The starting design is a 63-residue minibinder set against a response regulator receiver domain-containing protein from Flavobacterium. Nothing here is measured in a lab: the structures are computed, and each effect is called from a model's assessment of the interface.

Target sequence: MKKHIFIIDDDPISIIILKKNLELIAISEEIVTFSNGKDAFNHLEKEYLKNEQYVIFLDINMPEMNGWEFLNKVEHLITSQNTSIYLLTSSINKADMEKAKQFLLIEKYLSKPICKEVLIEIKEKNKL

Starting binder: MKGLSRKEREKILGKKLNKAQKSYIRILKKMKKQKGFTEQEEKDLFELFKEYVEDVTDEYLNN

Modelled complex:
Amino acid sequence: MKKHIFIIDDDPISIIILKKNLELIAISEEIVTFSNGKDAFNHLEKEYLKNEQYVIFLDINMPEMNGWEFLNKVEHLITSQNTSIYLLTSSINKADMEKAKQFLLIEKYLSKPICKEVLIEIKEKNKL
Amino acid sequence: MKGLSRKEREKILGKKLNKAQKSYIRILKKMKKQKGFTEQEEKDLFELFKEYVEDVTDEYLNN
Repeated sequence: MKKHIFIIDDDPISIIILKKNLELIAISEEIVTFSNGKDAFNHLEKEYLKNEQYVIFLDINMPEMNGWEFLNKVEHLITSQNTSIYLLTSSINKADMEKAKQFLLIEKYLSKPICKEVLIEIKEKNKL
Repeated sequence: MKGLSRKEREKILGKKLNKAQKSYIRILKKMKKQKGFTEQEEKDLFELFKEYVEDVTDEYLNN
């Protein structure tokens, strides 16, 4: 089964930190990055396959299409059966934590940068 | 770069570097507020930032 790892974040340093940490825990899958939600949505709209696995690291705070708007747009396109989304924020807050629980696609709501131990848990859960 | 002049590539590079610097400063400030943030972690973050700057500069000016 083909496995995809996407990072959707407009912050170039956040992207590099996450990519480096994924590589350090021996992730061998290709990591594809998108600097905005629209490009990520357009890619999924064209290329998403229900028989392939997707692990998506999604930042909430992006210009134009934030993480919540992205989630609303993909909700009818992708499914939690083969896609796990890790919603990322610079600062955890209770309102967003409760909002995240309303999305079946969201596996966890996490603070950036994600520590190595949590990334190892994500790797094991998704069999990466 | 696809059909871009040197001047256009330099302008795009300048925007990318400015954004990266603002991001680096913001992330560093957040990490320094975390208990257990070490001097080695600060050095590691700076090296990642430096690698990004070098890679982007090479992409837009040397290739």

Two binder helices meet the target. On the first, Lys19 pairs with the target's Asp10, while Ser23 and Arg26 engage its Asp11. Ile27 rests on the target's Ile13 and Ile17, and Lys30 reaches the stretch around its Ser90 and Lys112. From the second helix, Leu45, Leu48 and Tyr52 cover the target's helix between Pro12 and Lys20. Each round starts from the baseline, the best design so far.

What happens with isoleucine in place of Ser23? The binder's serine hydrogen-bonds to the target's Asp11 and touches Ile13. The substitution is predicted to be severely damaging, and the model finds no reliable docking. Isoleucine lacks the hydroxyl and probably crowds a tight spot.

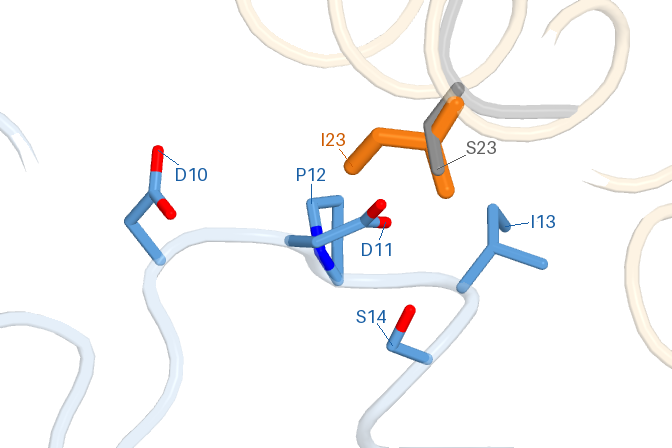
Isoleucine in place of Ser23, overlaid on the earlier pose near the target's Asp11 and Ile13, with the old side chain gray, the new one orange and target residues blue. Here and below, any dashes link polar atoms that lie close in one sampled model; some don't hold up in repeat predictions, and the text doesn't count them.

How does glutamate fare in place of Tyr52? The binder's ring lies across the target's Pro12, Ile13 and Ile16. The calculation strongly disfavors the substitution and settles on no clear arrangement. A charged carboxylate is likely a poor cover for this greasy patch.

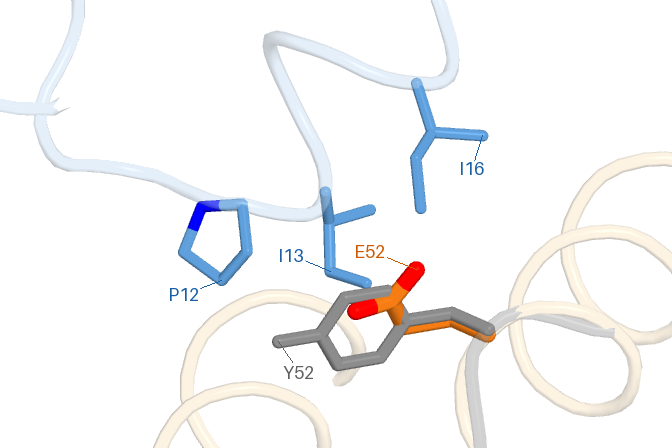
Glutamate in place of Tyr52, overlaid on the earlier pose by the target's Pro12, Ile13 and Ile16.

What about arginine in place of Ala20? This binder alanine only grazes the target's Pro12 and Ile13. Heavy damage is predicted, with no dependable pose. A long, charged side chain may be hard to accommodate beside these nonpolar residues.

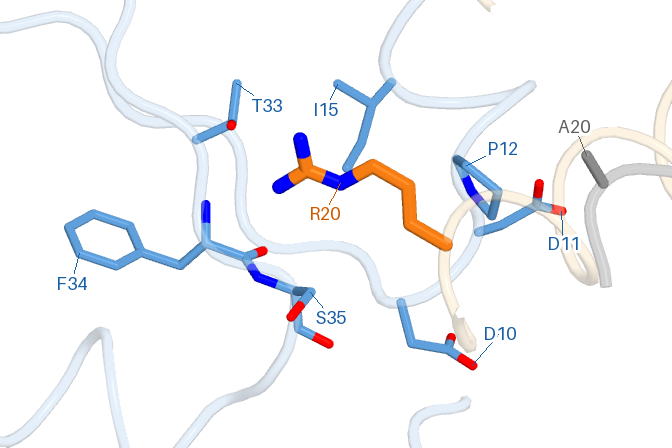
Arginine in place of Ala20, overlaid on the earlier pose near the target's Asp10, Asp11 and Pro12.

What follows from glycine in place of Lys19, glutamate in place of Lys30 and methionine in place of Tyr52? On the target, Lys19 forms a salt bridge with Asp10, Lys30 hydrogen-bonds to Ser111 and the backbone of Ser90 and Lys112, and Tyr52 covers the patch around Ile13. The trio is sharply disfavored, leaving the binder's placement uncertain. Each substitution disturbs a different contact, so none can be singled out.

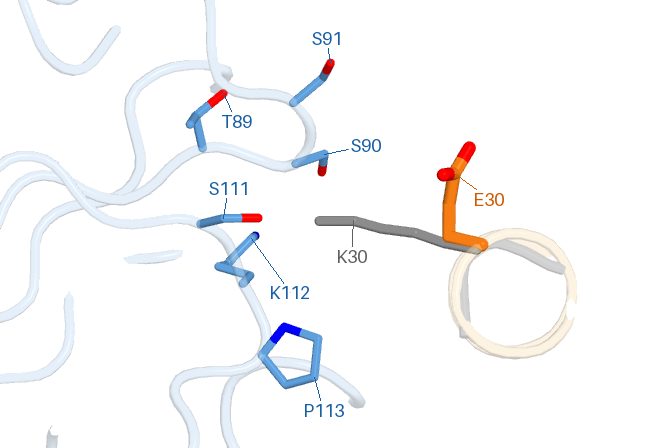
Glutamate in place of Lys30, overlaid on the earlier pose near the target's Ser90, Ser111 and Lys112.

What does arginine in place of Lys30 do on its own? The lysine, as before, bonds to the target's Ser90, Ser111 and Lys112. This substitution is predicted to be advantageous and enters the baseline. Arginine hydrogen-bonds to both the backbone and side chain of the target's Ser90 and leans on Pro113, which the binder's Phe37 now also meets. Its broad tip, rich in hydrogen-bond donors, may suit these loops.

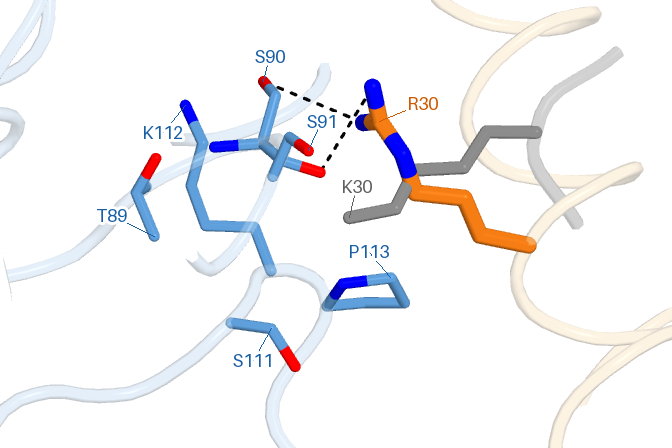
Arginine in place of Lys30, with the target's Ser90, Lys112 and Pro113.

How does the design respond to tryptophan in place of Tyr24? The binder's tyrosine just brushes the target's Ile13. The calculation comes down heavily against the substitution. Tryptophan finds no lasting contact, and the binder's Arg30 loses its bond to the side chain of the target's Ser90. These small shifts do not readily explain so large an effect.

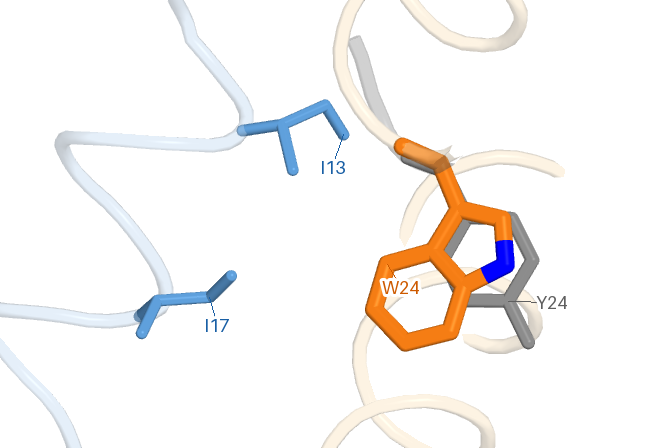
Tryptophan in place of Tyr24, near the target's Ile13 and Ile17.

What comes of glutamate in place of Gln21, lysine in place of Arg30 and serine in place of Glu41? Gln21 has no stable partner on the target, Arg30 holds its Ser90 and Pro113, and Glu41 skims its Lys116. The combination is favored, and all three are carried forward.

The restored Lys30 bonds to the backbone of the target's Ser90 and Lys112 and still meets Pro113, while Glu21 and Ser41 make no regular contact. The binder's Met31 now rests on the target's Pro113, and its Gln34 bonds to that proline's backbone and touches Cys115. Meanwhile, the binder's Phe37 leaves Pro113 and Lys19 loses its backbone bond to the target's Asp10. The new contacts may explain the gain, but no single substitution earns the credit.

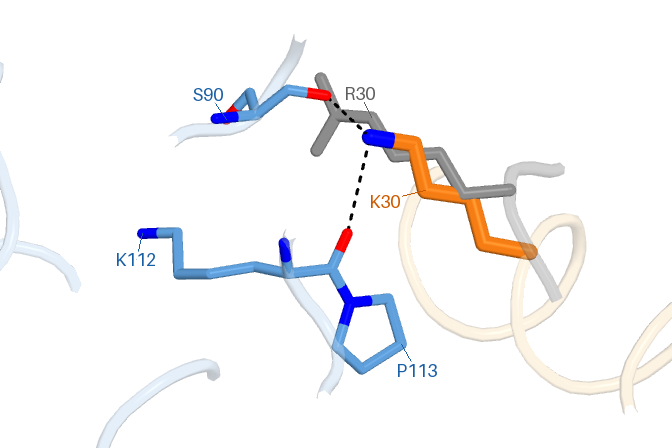
Lysine in place of Arg30, with the target's Ser90, Lys112 and Pro113.

Where do threonine in place of Ile27, asparagine in place of Gln34 and tyrosine in place of Phe37 lead? Ile27 spans the target's Ile13, Ile17 and Pro113, Gln34 holds Pro113 and Cys115, and Phe37 has no settled contact. Together they are predicted to be very damaging. Thr27 keeps only the target's Ile13, neither Asn34 nor Tyr37 engages, and the binder's Met31 slips off Pro113. The shorter side chains may simply fall short, though their effects cannot be separated.

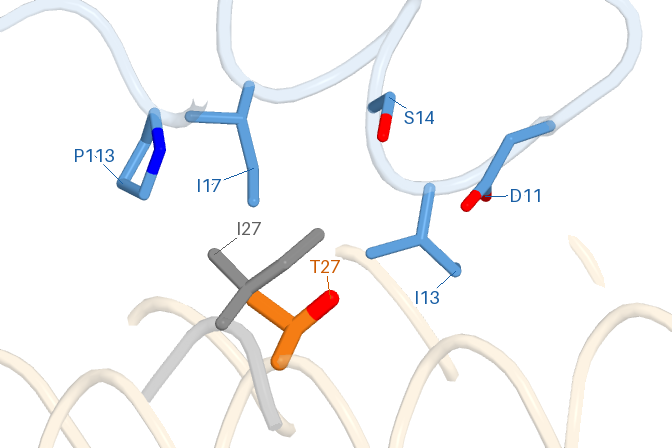
Threonine in place of Ile27, with the target's Ile13, Ile17 and Pro113.

What is the effect of valine in place of Ile25? This binder isoleucine makes no sustained contact with the target. The substitution is predicted to be tolerated, with essentially no change, and the baseline stands. Valine also stays clear of the target, which probably explains the indifference, although the binder's Lys30 drops its bond to the target's Lys112.

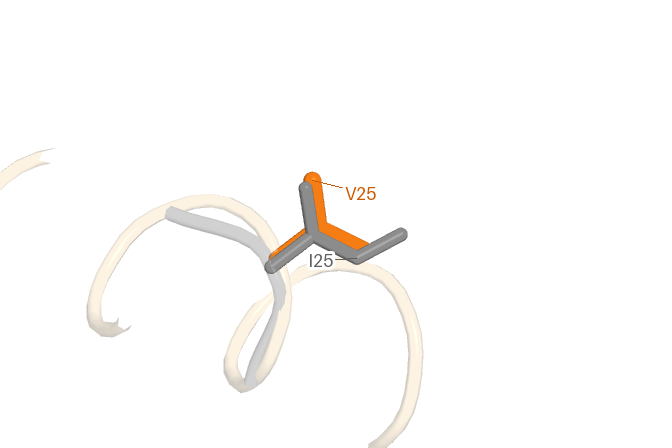
Valine in place of Ile25, with no target residue near enough to draw.

And glutamine in place of Met31? The binder's methionine sits against the target's Pro113. The calculation strongly disfavors this substitution. Glutamine still reaches the proline, but the binder's Ile27 loses it and Gln34 lets go of both Pro113 and Cys115. The binder's Lys19 regains its backbone bond to the target's Asp10. A nonpolar side chain at position 31 seems to help seat its neighbors.

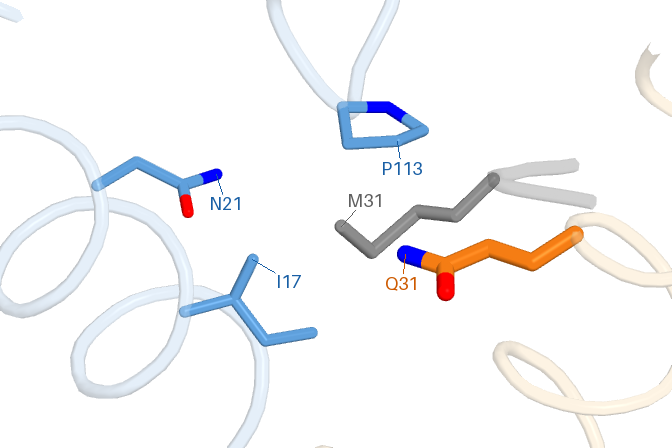
Glutamine in place of Met31, with the target's Ile17, Asn21 and Pro113.

What does glutamine in place of Ile27 bring? The binder's isoleucine makes purely nonpolar contact with the target's Ile13, Ile17 and Pro113. The substitution is predicted to be advantageous and becomes part of the baseline. Glutamine keeps Ile17 and adds hydrogen bonds to the target's Asp11 and Ser14, while the binder's Lys30 gives up its bond to Lys112. The amide appears to satisfy polar groups bordering the greasy patch.

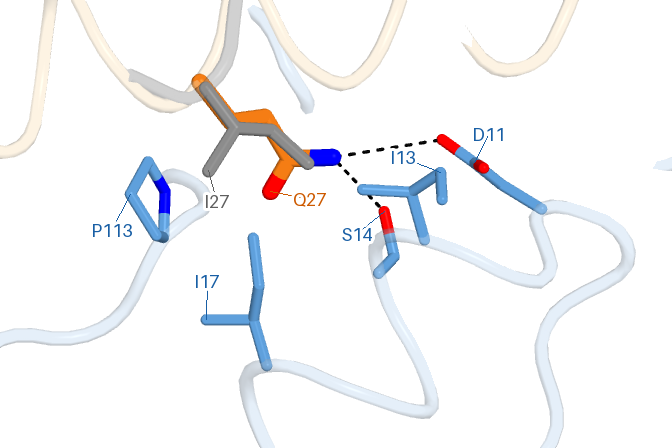
Glutamine in place of Ile27, with the target's Asp11, Ser14 and Ile17.

How does arginine behave in place of Gln27? The glutamine bonds to the target's Asp11 and Ser14 and lies on Ile17. Severe damage is predicted, and no convincing complex emerges. Arginine could in principle pair with the aspartate, but it is probably too large for this site.

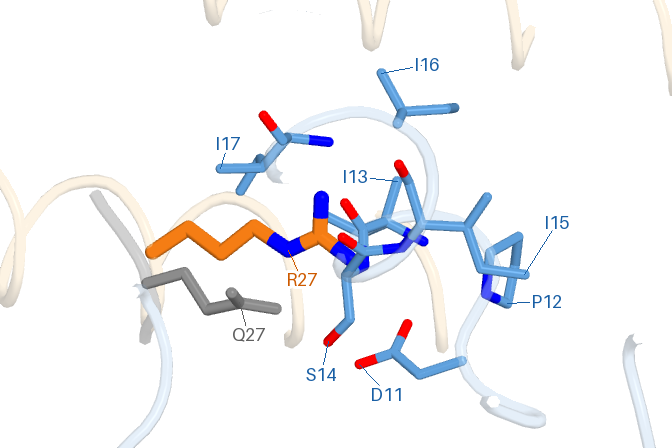
Arginine in place of Gln27, overlaid on the earlier pose near the target's Asp11, Ser14 and Ile17.

What happens with valine in place of Ala20, methionine in place of Tyr24 and valine in place of Gln34? Ala20 touches the target's Ile13, Tyr24 grazes it, and Gln34 holds Pro113 and Cys115. The set is disfavored by the calculation. Val20 and Met24 both meet the target's Ile13, which the binder's Tyr52 leaves, and the binder's Asp44 gains a salt bridge to the target's Lys20. Val34 keeps Cys115 but not the hydrogen bond to Pro113, one possible cost among several.

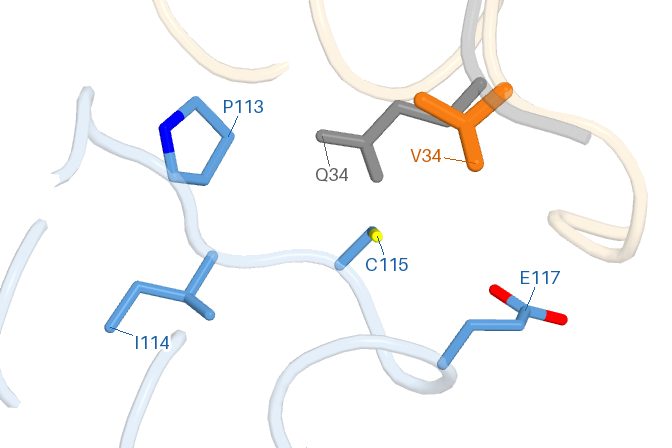
Valine in place of Gln34, with the target's Pro113 and Cys115.

What about methionine in place of Gln27, asparagine in place of Lys35 and serine in place of Leu48? On the target, Gln27 bonds to Asp11 and Ser14, Lys35 hardly reaches Glu117, and Leu48 covers Ile16 and Lys20. The predicted damage is large. Met27 lies against the target's Ile17, Lys112 and Pro113 without hydrogen bonds, Asn35 has no steady partner, and Ser48 retains only Lys20. Lost polar bonds and thinner nonpolar cover could both contribute.

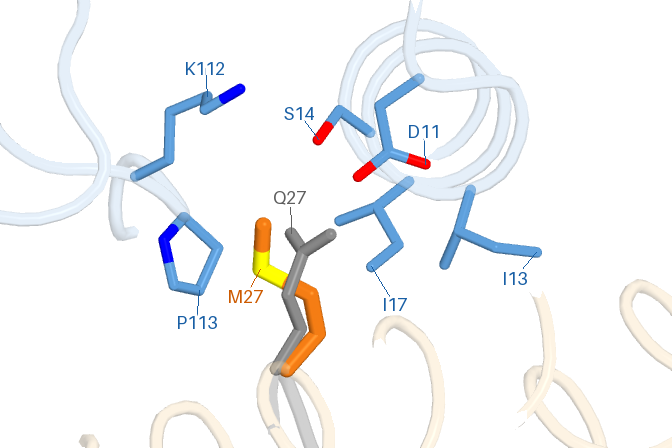
Methionine in place of Gln27, with the target's Asp11, Ile17, Lys112 and Pro113.

How does isoleucine fare in place of Gln34? From a binder loop, the glutamine bonds to the backbone of the target's Pro113 and touches Cys115. The calculation disfavors the substitution by a wide margin. Isoleucine keeps Cys115 but its side chain cannot hydrogen-bond, and the binder's Gln27 loses the target's Asp11. This suggests that the amide does more than fill space.

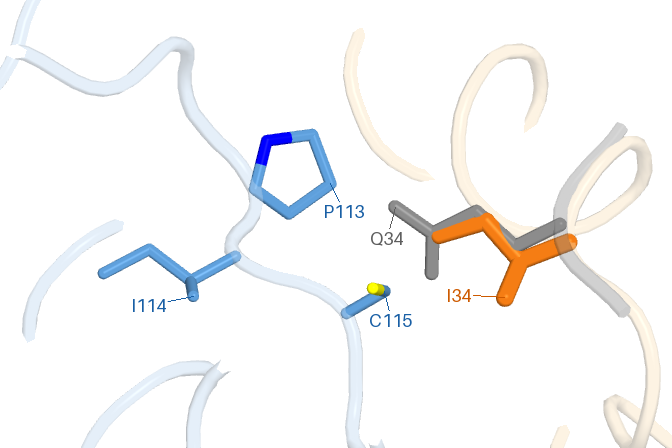
Isoleucine in place of Gln34, with the target's Pro113 and Cys115.

What does tyrosine in place of Ala20 do? The binder's alanine rests on the target's Ile13. It is predicted to be tolerated, with no real gain, so the baseline keeps alanine. The ring adds contact with the target's Pro12, and the binder's Lys30 recovers Lys112, but Gln27 loses Asp11. These shifts may cancel. Since tyrosine fits, arginine's earlier trouble here probably involves more than bulk.

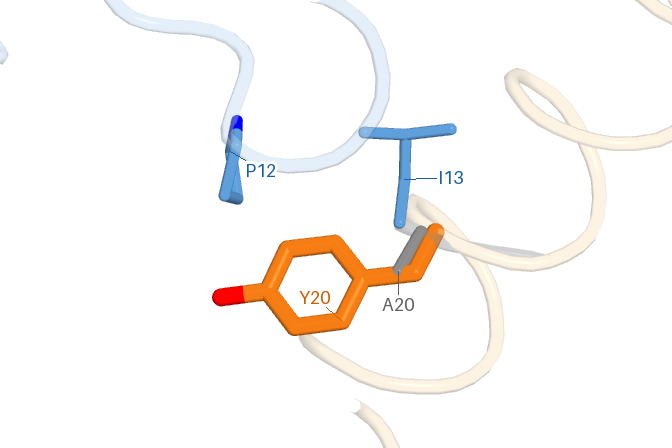
Tyrosine in place of Ala20, with the target's Pro12 and Ile13.

What follows from glutamate in place of Met31? The binder's methionine now bridges the target's Ile17 and Pro113. The substitution is predicted to be highly damaging, with no trustworthy placement of the binder. As with glutamine, a polar group seems ill suited between these nonpolar residues, and burying a charge would cost more.

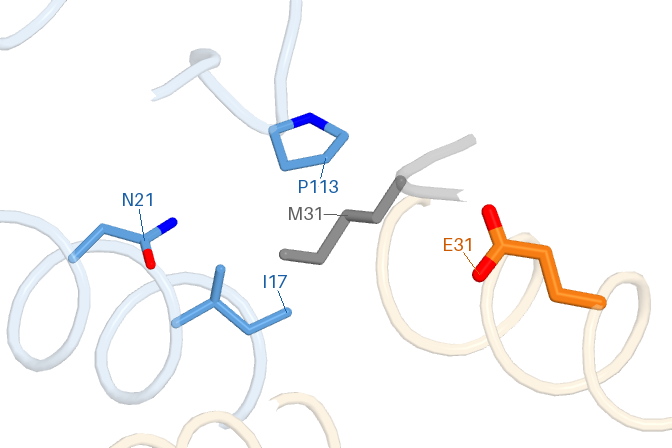
Glutamate in place of Met31, overlaid on the earlier pose near the target's Ile17 and Pro113.

What comes of isoleucine in place of Gln27, tyrosine in place of Lys30 and isoleucine in place of Leu48? On the target, Gln27 bonds to Asp11 and Ser14, Lys30 holds Ser90 and Pro113, and Leu48 covers Ile16 and Lys20. The combination is strongly disfavored. Ile27 returns to the target's Ile13 and Ile17, Tyr30 trades the Ser90 bond for one to Ser111, and Ile48 adds Ile17. The binder's Gln34 also loses its hold. Extra packing apparently cannot replace the missing hydrogen bonds, though the blame cannot be divided.

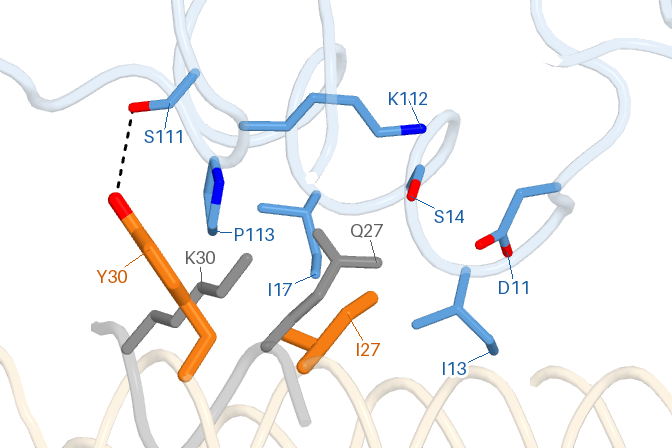
Isoleucine in place of Gln27 and tyrosine in place of Lys30, with the target's Ile13, Ile17, Ser111 and Pro113.

What happens with lysine in place of Ser23? The binder's serine still bonds to the target's Asp11 and touches Ile13. The calculation is strongly against it. The binder adopts a different pose, in which the lysine has no stable contact. Together with the isoleucine result, this suggests there is room here only for a small side chain.

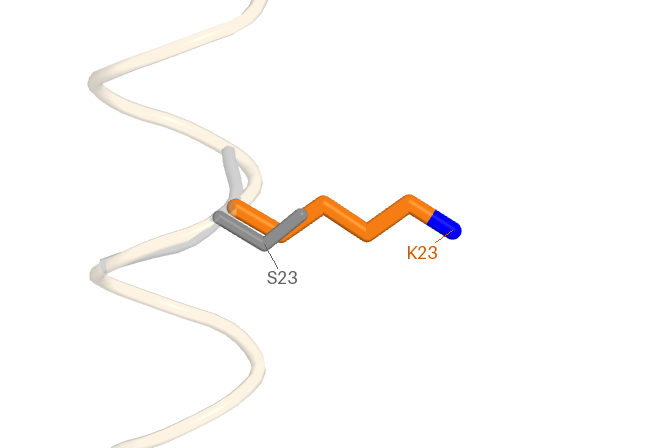
Lysine in place of Ser23, with the old binder overlaid on the new pose and no target residue near enough to draw.

The best design overall carries glutamate in place of Gln21, glutamine in place of Ile27 and serine in place of Glu41, with position 30 back at lysine. The calculation favors it greatly over the start and models its interface with confidence.

Final binder: MKGLSRKEREKILGKKLNKAEKSYIRQLKKMKKQKGFTEQSEKDLFELFKEYVEDVTDEYLNN

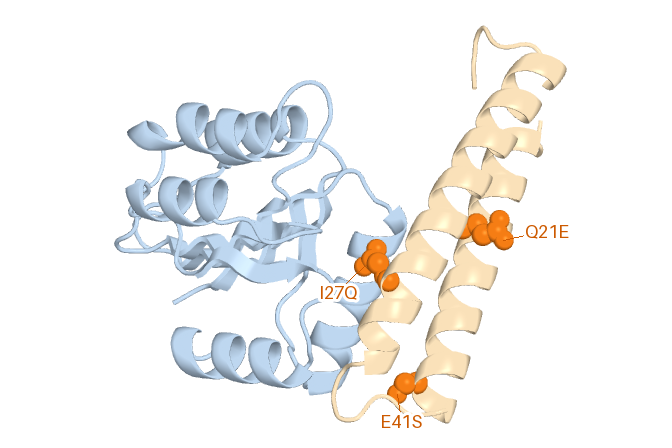
The final complex, with the target pale blue, the binder pale orange and the side chains that differ from the start as orange spheres.

The predictions favor a binder that covers the target's nonpolar ridge of Pro12, Ile13, Ile16 and Ile17 and hydrogen-bonds along its edges. The binder's Leu45, Leu48, Phe49 and Tyr52 supply the cover, and its Met31 links the target's Ile17 to Pro113. At the edges, the preferred binder residues are a small serine at 23 for the target's Asp11, glutamine at 27 for Asp11 and Ser14, lysine or arginine at 30 for Ser90, and glutamine at 34 for the backbone of Pro113.

Binder position 20 accepts alanine or tyrosine, and 25 accepts valine. The calculations argue against larger side chains at 23, arginine at 20 or 27, tryptophan at 24, polar or charged residues at 31, glutamate at 52, and a purely nonpolar side chain at 34.